# A nanobody on the surface of peptidyl-tRNA hydrolase

The surface covered by this nanobody brings together both ends of its target, a peptidyl-tRNA hydrolase from winged insects (Pterygota). It takes in a hydrophobic N-terminal loop, a helix end leading into a central strand, and acidic side chains just before the leucine-rich C-terminal tail. All structures and all verdicts on binding below came from computation rather than experiment.

Target sequence: MLFFSKPLKLVVVIRVDLKLTKGKTASQAAHAAVSCFKKALDTKESVAMKWFNLGQPKIVLKVDTEDEIMNLRQKAIDSDLVTALIRDAGRTQIASNTVTCLGIGPDYDEKIDAIVKDLKLL

Starting nanobody, 116 residues: QVQLQESGGGLVQAGGSLRLSCAASGNTYTIYQSGWYRQAPGKEREFVAGIVFSLTKYADSVKGRFTISRDNAKNTVYLQMNSLKPEDTAVYYCAAYTIYGSRTYWGQGTQVTVSS

Modelled complex:
């Protein structure tokens, strides 16, 4: 922590095994971020607004399986973190209702890192 | 993994100017906060200037004389130092805080020496 308040972030975890195009990956990650912020406004407003006003820092991480997504989601829920599980509508690239990514946060770096620090960047 | 490399240090007369550069490489999109610190002989490292998003902050001792800026296309943070004083003599370190791994990275430092 260099200069400002305790750092906050939002994380999106993408399934790279699905081999989505760059555009699809970007739109799914955007969906996760918006859903997370909307939920956080309802349940953790002060945290959500701090994150929003300090530049909305976010990163995209990767996993290889749906099981990893579901495990991360449960750990995040157990840690009182906002989550958003995103499913694809099944257009051209994958089957309908396929889990594509998971949003976690926004929340303090420490809480989120307990869940995701070992994951690699997309 | 972020690497930082400072440049632009040197010897300058009091009242002069220098511009320091800090080039970042690696996973630079994970950088959230950037800044400059300095350490004079026999003293602790002290904050000089920082930048987060659109916000800047300065130590009182440099306010009005130093300006931090960022060029995102070049992944470079600058410190413009004007009206330099002998008490600004120090090793200047670039620092970056990343949201991946929640970690601060430091450059190796660049010497600034202000002669009277």
């Amino acid at each position: 922590m260099l200069f400002f308040s305790k750092p906050l972030k939002l994380v999106v975890v993408i399934r790279v095994d699905l081999k989505l195009t760059k555009g699809k990956t970007a739109s799914q990650a955007a969906h996760a971020a918006v859903s997370c912020f909307k939920k956080a406004l309802d349940t953790k407003e002060s945290v959500a607004m701090k994150w929003f006003n300090l530049g909305q820092p976010k990163i995209v991480l990767k996993v290889d399986t749906e099981d990893e997504i579901m495990n991360l989601r449960q750990k995040a829920i157990d840690s009182d973190l906002v989550t958003a599980l995103i499913r694809d509508a099944g257009r051209t690239q994958i089957a309908s209702n396929t889990v594509t990514c998971l949003g976690i946060g926004p929340d303090y770096d420490e809480k989120i890192d307990a869940i995701v620090k070992d994951l690699k960047l997309l | 993994q972020v690497q930082l490399q400072e440049s632009g240090g040197g010897l300058v007369q009091a009242g002069g100017s220098l511009r320091l550069s800090c080039a970042a490489s690696g996973n630079t999109y994970t950088i959230y906060q950037s800044g400059w610190y300095r350490q004079a002989p026999g003293k602790e490292r002290e904050f000089v200037a920082g930048i987060v998003f659109s916000l800047t902050k300065y130590a009182d001792s440099v306010k009005g004389r130093f300006t931090i800026s960022r060029d995102n296309a070049k992944n470079t943070v600058y410190l413009q130092m004007n009206s330099l004083k002998p008490e600004d003599t120090a090793v200047y370190y670039c620092a970056a805080y990343t949201i991946y791994g929640s970690r601060t990275y430091w450059g190796q430092g660049t010497q600034v020496t202000v002669s009277s």

Residues are numbered sequentially along each chain, without an antibody numbering scheme. A script chose the edits, all in the binder, and each mutant was built on the running best and compared with it.

## CDR3 and CDR1 at the target's termini

The first mutant, Y97R/T104I, was far less likely to bind than the starting design, by the model. In the binder's CDR3, Y97 had rested against target L2 and P7 while hydrogen bonding to target D109, and T104 had only grazed target M1. Arginine might pair with an aspartate, but it lacks a ring to lay against hydrophobic neighbours. The mutant could not be placed reliably, so its contacts were unknown, and neither edit could be singled out.

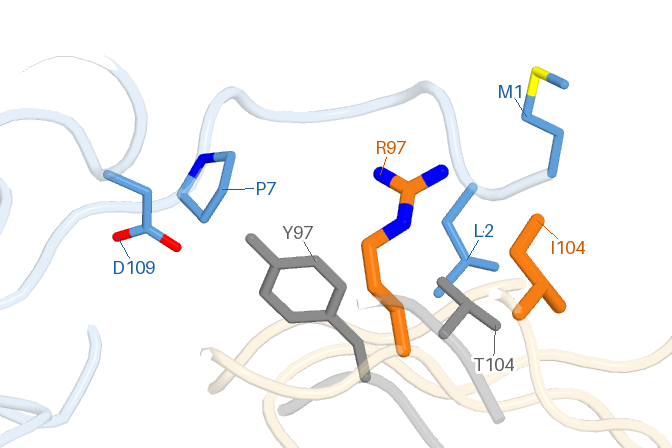
Y97R/T104I near target M1, L2, P7 and D109, with old side chains gray, new ones orange and target residues blue. Dashes in these pictures mark polar contacts in a single prediction; the text goes by what most predictions agree on, which may be fewer bonds.

With N27F/T104L, predicted affinity was much lower. Binder N27, in CDR1, had just brushed target L121, as T104 had brushed target M1. Larger hydrophobic side chains might seem suited to such partners, but no trustworthy binding arrangement emerged, and the weak original contacts did not explain the loss.

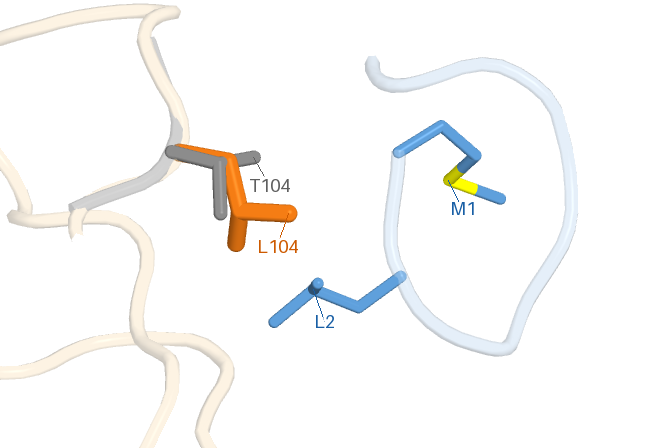
T104L near target M1 and L2, with the mutant laid onto the earlier design's pose.

Y100T also made binding far less likely, by the model. Binder Y100, in CDR3, had lain against target I59, L61 and L121 and hydrogen bonded to the backbone of target L119. The mutant's position on the target was uncertain, but threonine is probably too short to bridge strand and tail in this way.

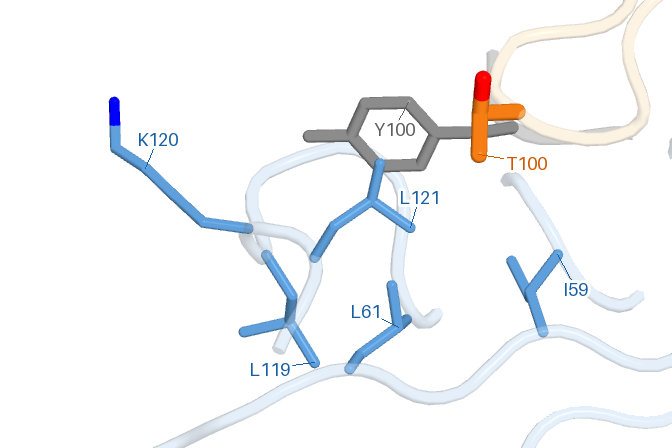
Y100T among target I59, L61, L119, K120 and L121.

## The CDR2 edge and the aromatic contacts

F53V left predicted affinity about unchanged. Binder F53, in CDR2, had covered target L54 and G55 at the end of a helix, whereas valine hardly reached them. That ring's contact therefore seemed to contribute little.

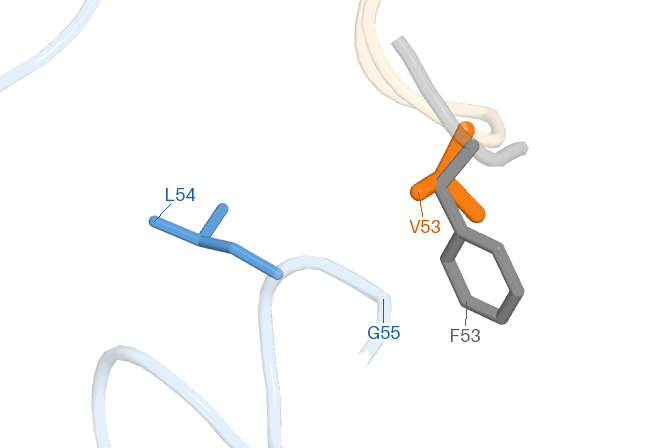
F53V beside target L54 and G55.

For Y100I, predicted affinity was lower. Isoleucine kept the contact with target L121 but gave up target I59 and L61 and the hydrogen bond to L119. Elsewhere, binder Y29 and T30 left target L121 and binder Q33 lost its hydrogen bond to the backbone of target F3, although binder L55 gained target L54. Together with the threonine result, this suggested that the site needs tyrosine's reach, and perhaps its hydroxyl, beyond simple hydrophobicity.

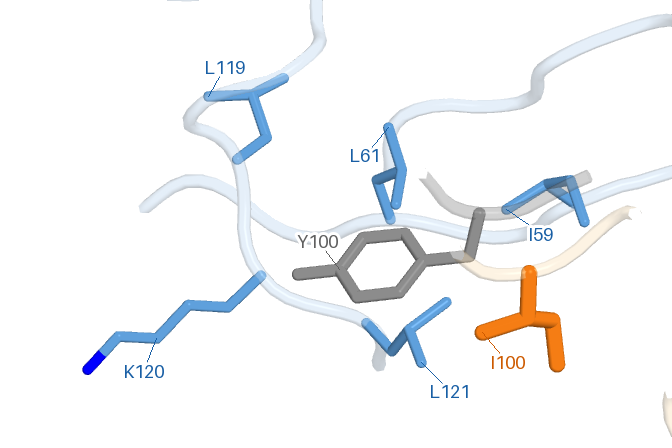
Y100I among target I59, L61, L119, K120 and L121.

The Y32P/Y97S mutant was much less likely to bind, by the model, and had no dependable placement. Binder Y32, in CDR1, had touched target P57 and hydrogen bonded to the backbone of target L54. Proline could have distorted that loop, while serine at 97 would struggle to span target L2, P7 and D109 as tyrosine had. Either edit could have been responsible.

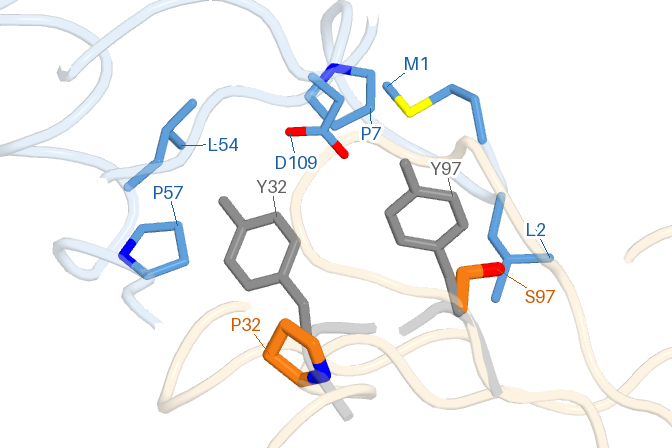
Y32P/Y97S laid onto the earlier design's pose, near target M1, L2, P7, L54, P57 and D109.

## CDR3 beside the central strand

Predicted affinity held roughly steady with I99T. Binder I99 had made a backbone hydrogen bond to target K9 and leaned against target P57, K58 and I59. Threonine retained only the hydrogen bond, implying that the side-chain packing brought little net benefit.

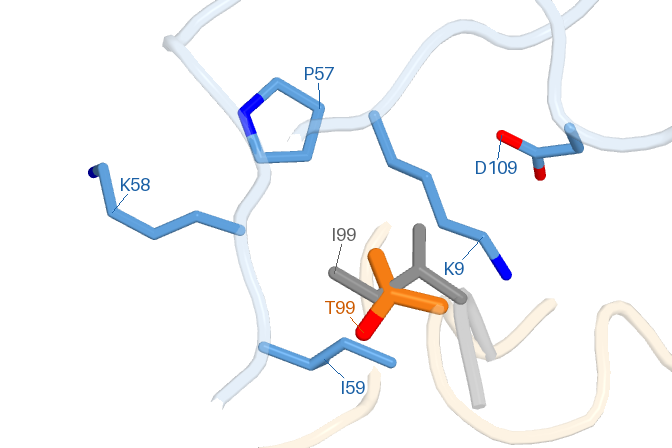
I99T near target K9, P57, K58, I59 and D109.

I99G gave higher predicted affinity and became the running best. Glycine likewise kept the backbone bond to target K9 and shed isoleucine's packing, but now binder T30, in CDR1, reached target I59. Removing a side chain branched close to the backbone, as both isoleucine and threonine are, may have let the loops settle against the strand.

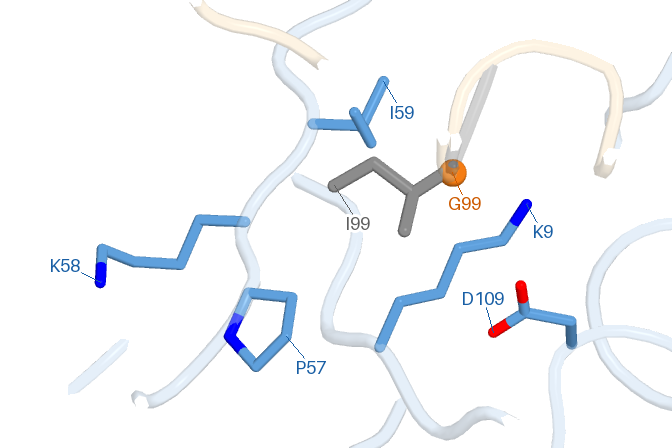
I99G near target K9, P57, K58, I59 and D109.

## CDR2 and the neighbouring loops

Added to this glycine design, F53V/S102P sharply lowered predicted affinity. Binder V53 again only skimmed target L54 and G55. In CDR3, binder S102 had hydrogen bonded to target D109 and D113, whereas proline held no stable contact. Because F53V alone had been neutral in the starting design, the proline was the likelier cause: it has no hydrogen bond donor to offer these aspartates, and it constrains the backbone.

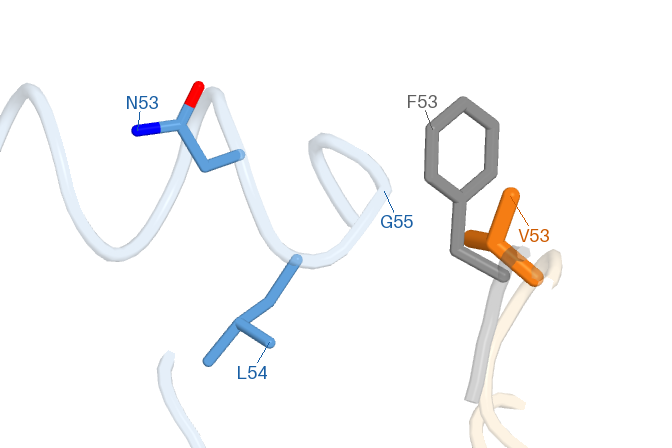
The F53V edit beside target N53, L54 and G55.

The F53Y mutant was about as likely to bind as the running best, by the model. Tyrosine covered target L54 and G55 just as phenylalanine had, and its hydroxyl found no hydrogen bond partner on the target.

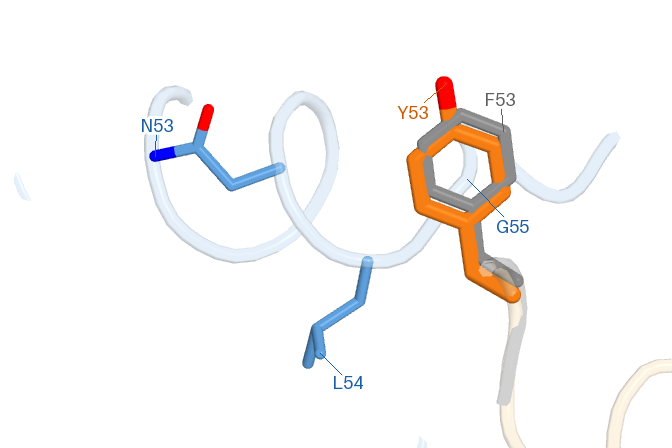
F53Y beside target N53, L54 and G55.

Q33I/L55V brought a large fall in predicted affinity. In the running best, binder Q33 in CDR1 had lain against target L2 and F3, and binder L55 in CDR2 against target F4. Both replacements are hydrophobic but branch near the backbone, and may have fitted the N-terminal loop poorly. With no credible placement for the mutant, this remained a guess.

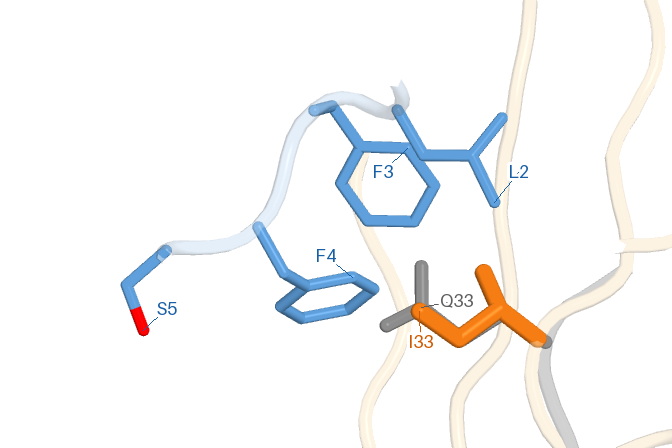
The Q33I edit beside target L2, F3, F4 and S5.

By the model, Y29V/Y32F was far less likely to bind. Locally these CDR1 edits added contact: binder V29 met target L121 more fully than tyrosine had, and binder F32 extended from target P57 to Q56 and K58. However, binder T30 lost target I59 and L121, and binder F53 lost target L54. The local gains may have come at the price of shifting the surrounding loops.

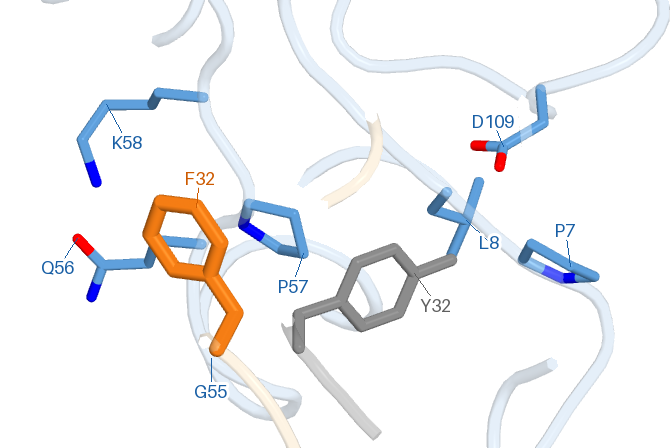
The Y32F edit near target P7, L8, G55, Q56, P57, K58 and D109.

L55F/G101K raised predicted affinity and was carried forward as the running best. Binder residue 55 moved its contact from target F4 to L54, a reasonable hydrophobic partner for a ring. In CDR3, binder G101 had only grazed target D113, and lysine made glancing contact with target K9, D113, K117 and L119. Its charge might suit the aspartate, but target lysines were also close and no salt bridge appeared. The gain could not be divided between the edits.

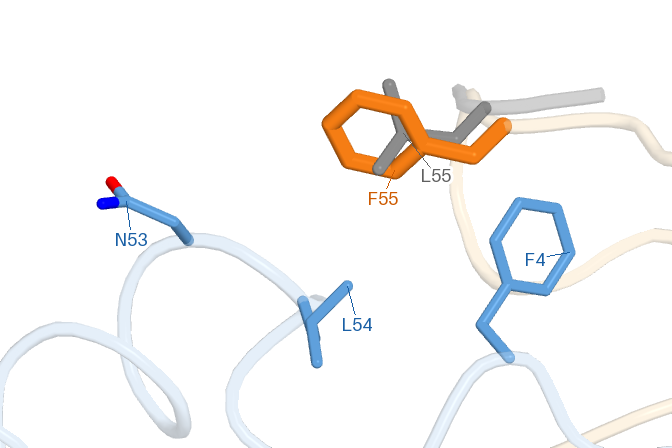
The L55F edit beside target F4, N53 and L54.

## CDR1 and CDR3 along the strand and N-terminus

With Y32S/G99L, predicted affinity barely moved, and the running best stayed. Binder S32 only brushed target P57, where tyrosine had sat firmly. Binder L99 kept the backbone bond to target K9 and added packing against target K9, P57, K58 and I59, while binder S102 gained a hydrogen bond to target K9. These additions brought no net gain, though opposing effects of the edits could have cancelled.

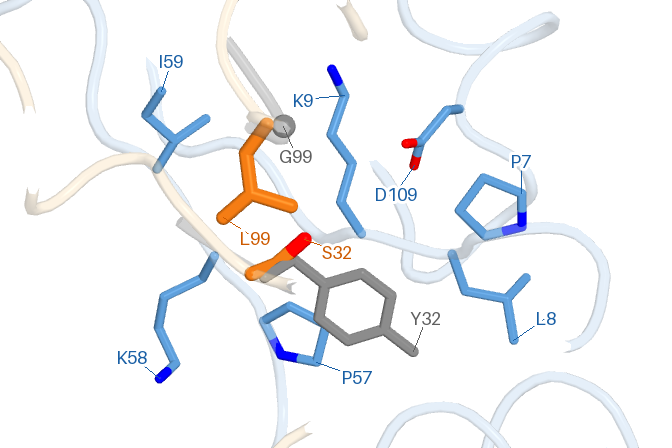
Y32S/G99L near target P7, L8, K9, P57, K58, I59 and D109.

The Y32S/T104D mutant was more likely to bind, by the model, and became the running best. Serine now maintained the contact with target P57, and binder D104 lay against target M1, as threonine had in the previous running best. The new feature was a hydrogen bond from binder Y37, in the framework, to the backbone of target M1. The pair may have helped seat the N-terminus, but neither edit was tested alone.

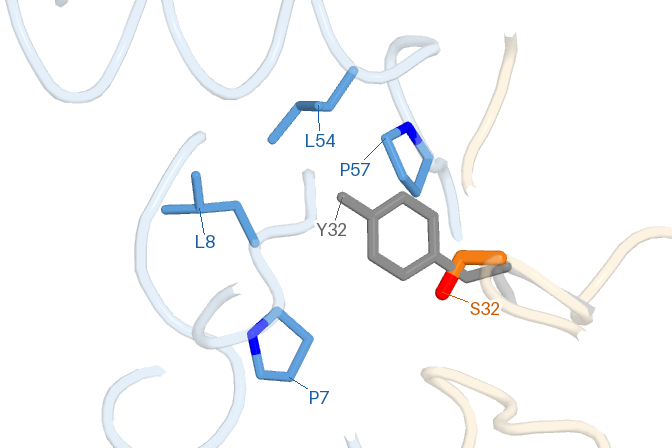
The Y32S edit near target P7, L8, L54 and P57.

Predicted affinity dropped steeply for T30Y/G99R. Binder Y30 kept threonine's contacts with target I59 and L121. Binder R99 retained the bond to target K9, reached target P57 and K58, and hydrogen bonded to the latter's backbone. Binder A95, Y97 and S102 also gained contacts, but binder N27, S32 and F47 lost target L121, P57 and F3, respectively. The added bulk may have displaced the binder, and arginine's charge beside target K9 and K58 may have been unfavorable.

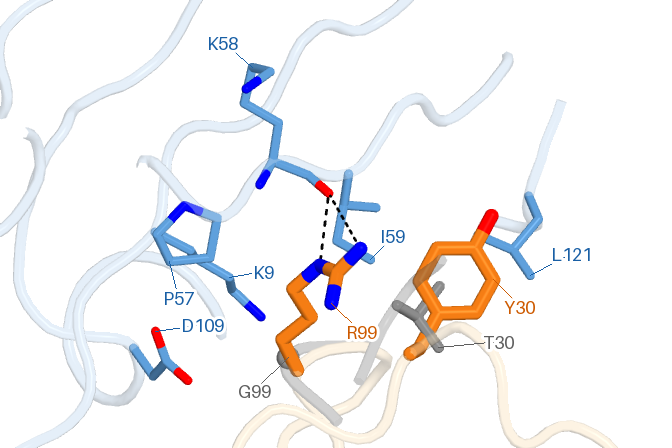
T30Y/G99R near target K9, P57, K58, I59, D109 and L121.

## The phenylalanine pair and the flanking surfaces

G50E/K57L, both in CDR2, was less likely to bind, by the model. Binder G50 had scarcely met target F3, and glutamate now pressed against target F4. Binder L57 touched both rings but lacked lysine's hydrogen bond to the backbone of target F3, and binder Y97 lost target L2. The missing bond, or a carboxylate placed against a hydrophobic ring, could account for the decline.

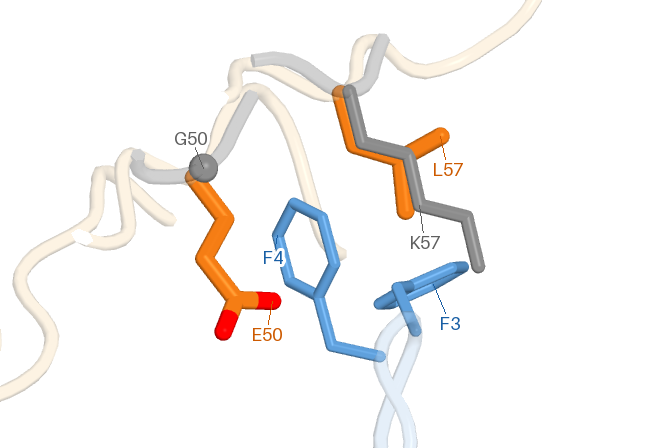
G50E/K57L beside target F3 and F4.

Tried on the current running best, F53Y again made no real difference to predicted affinity. Either ring at binder position 53 covered target L54 and G55, so this edge seemed indifferent to the hydroxyl.

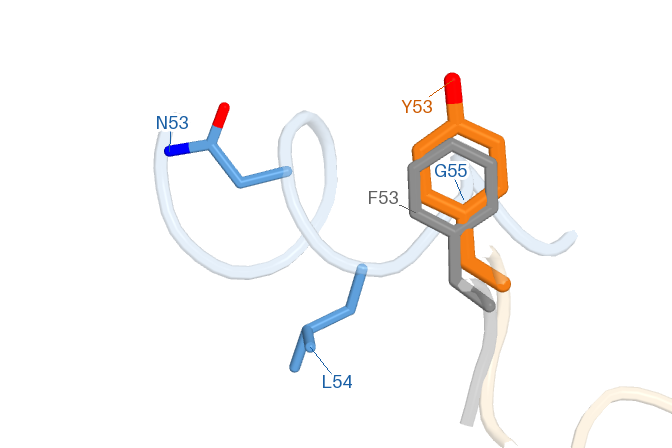
F53Y near target N53, L54 and G55.

For T30W/G50V, predicted affinity was far lower. Binder W30 added target K58 to the existing contacts with I59 and L121, but binder N27 lost target L121, as it had in the mutant carrying Y30. Binder V50 only skimmed target L2, where glycine had skimmed F3. A large ring at 30 may crowd CDR1, although the edit at 50 could also have contributed.

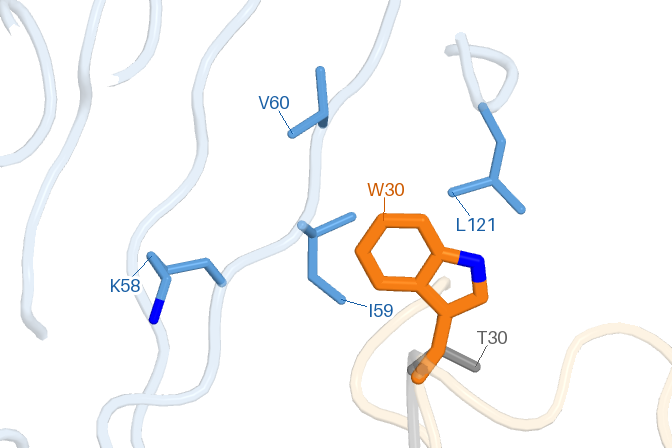
The T30W edit beside target K58, I59, V60 and L121.

## The whole interface

The best design overall carried Y32S/L55F/I99G/G101K/T104D. Its predicted affinity was far higher than that of the start, and its interface was modelled with confidence.

Final sequence: QVQLQESGGGLVQAGGSLRLSCAASGNTYTISQSGWYRQAPGKEREFVAGIVFSFTKYADSVKGRFTISRDNAKNTVYLQMNSLKPEDTAVYYCAAYTGYKSRDYWGQGTQVTVSS

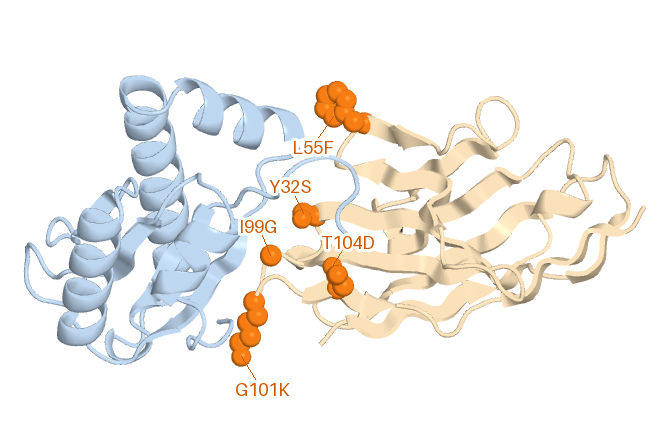
The final complex, with the target pale blue, the binder pale orange and side chains that differ from the start as orange spheres.

The predictions favor a binder that holds both ends of this target. The clearest requirement was tyrosine at binder 100, spanning target I59, L61 and L121 and bonding to the backbone of L119. Glycine was favored at binder 99, where the backbone bond to target K9 needed no side chain. Evidence from paired edits also supports keeping binder Y97, with its ring against target L2 and P7 and its bond to D109, and a small hydrogen bond donor at binder 102 facing target D113.

Around target F3, F4 and L54, the final model placed hydrophobic binder residues F47, V52 and F55, while binder Y37 and K57 bonded to the backbone of the target's N-terminal loop. Small polar residues suited binder 30 and 32, and binder 53 tolerated valine, phenylalanine or tyrosine. Binder S32, F55, K101 and D104 were supported only in the pairs in which they arrived.

Above all, the predictions argue against replacing binder Y100 with a shorter, branched side chain. Less certainly, since these edits came in pairs, they disfavor replacing Y97, proline at 32 or 102, arginine at 99, large rings at 30, a side chain at 50, and leucine or isoleucine at 104. Extra local contact was often no help, particularly when neighbouring residues lost their hold on the target.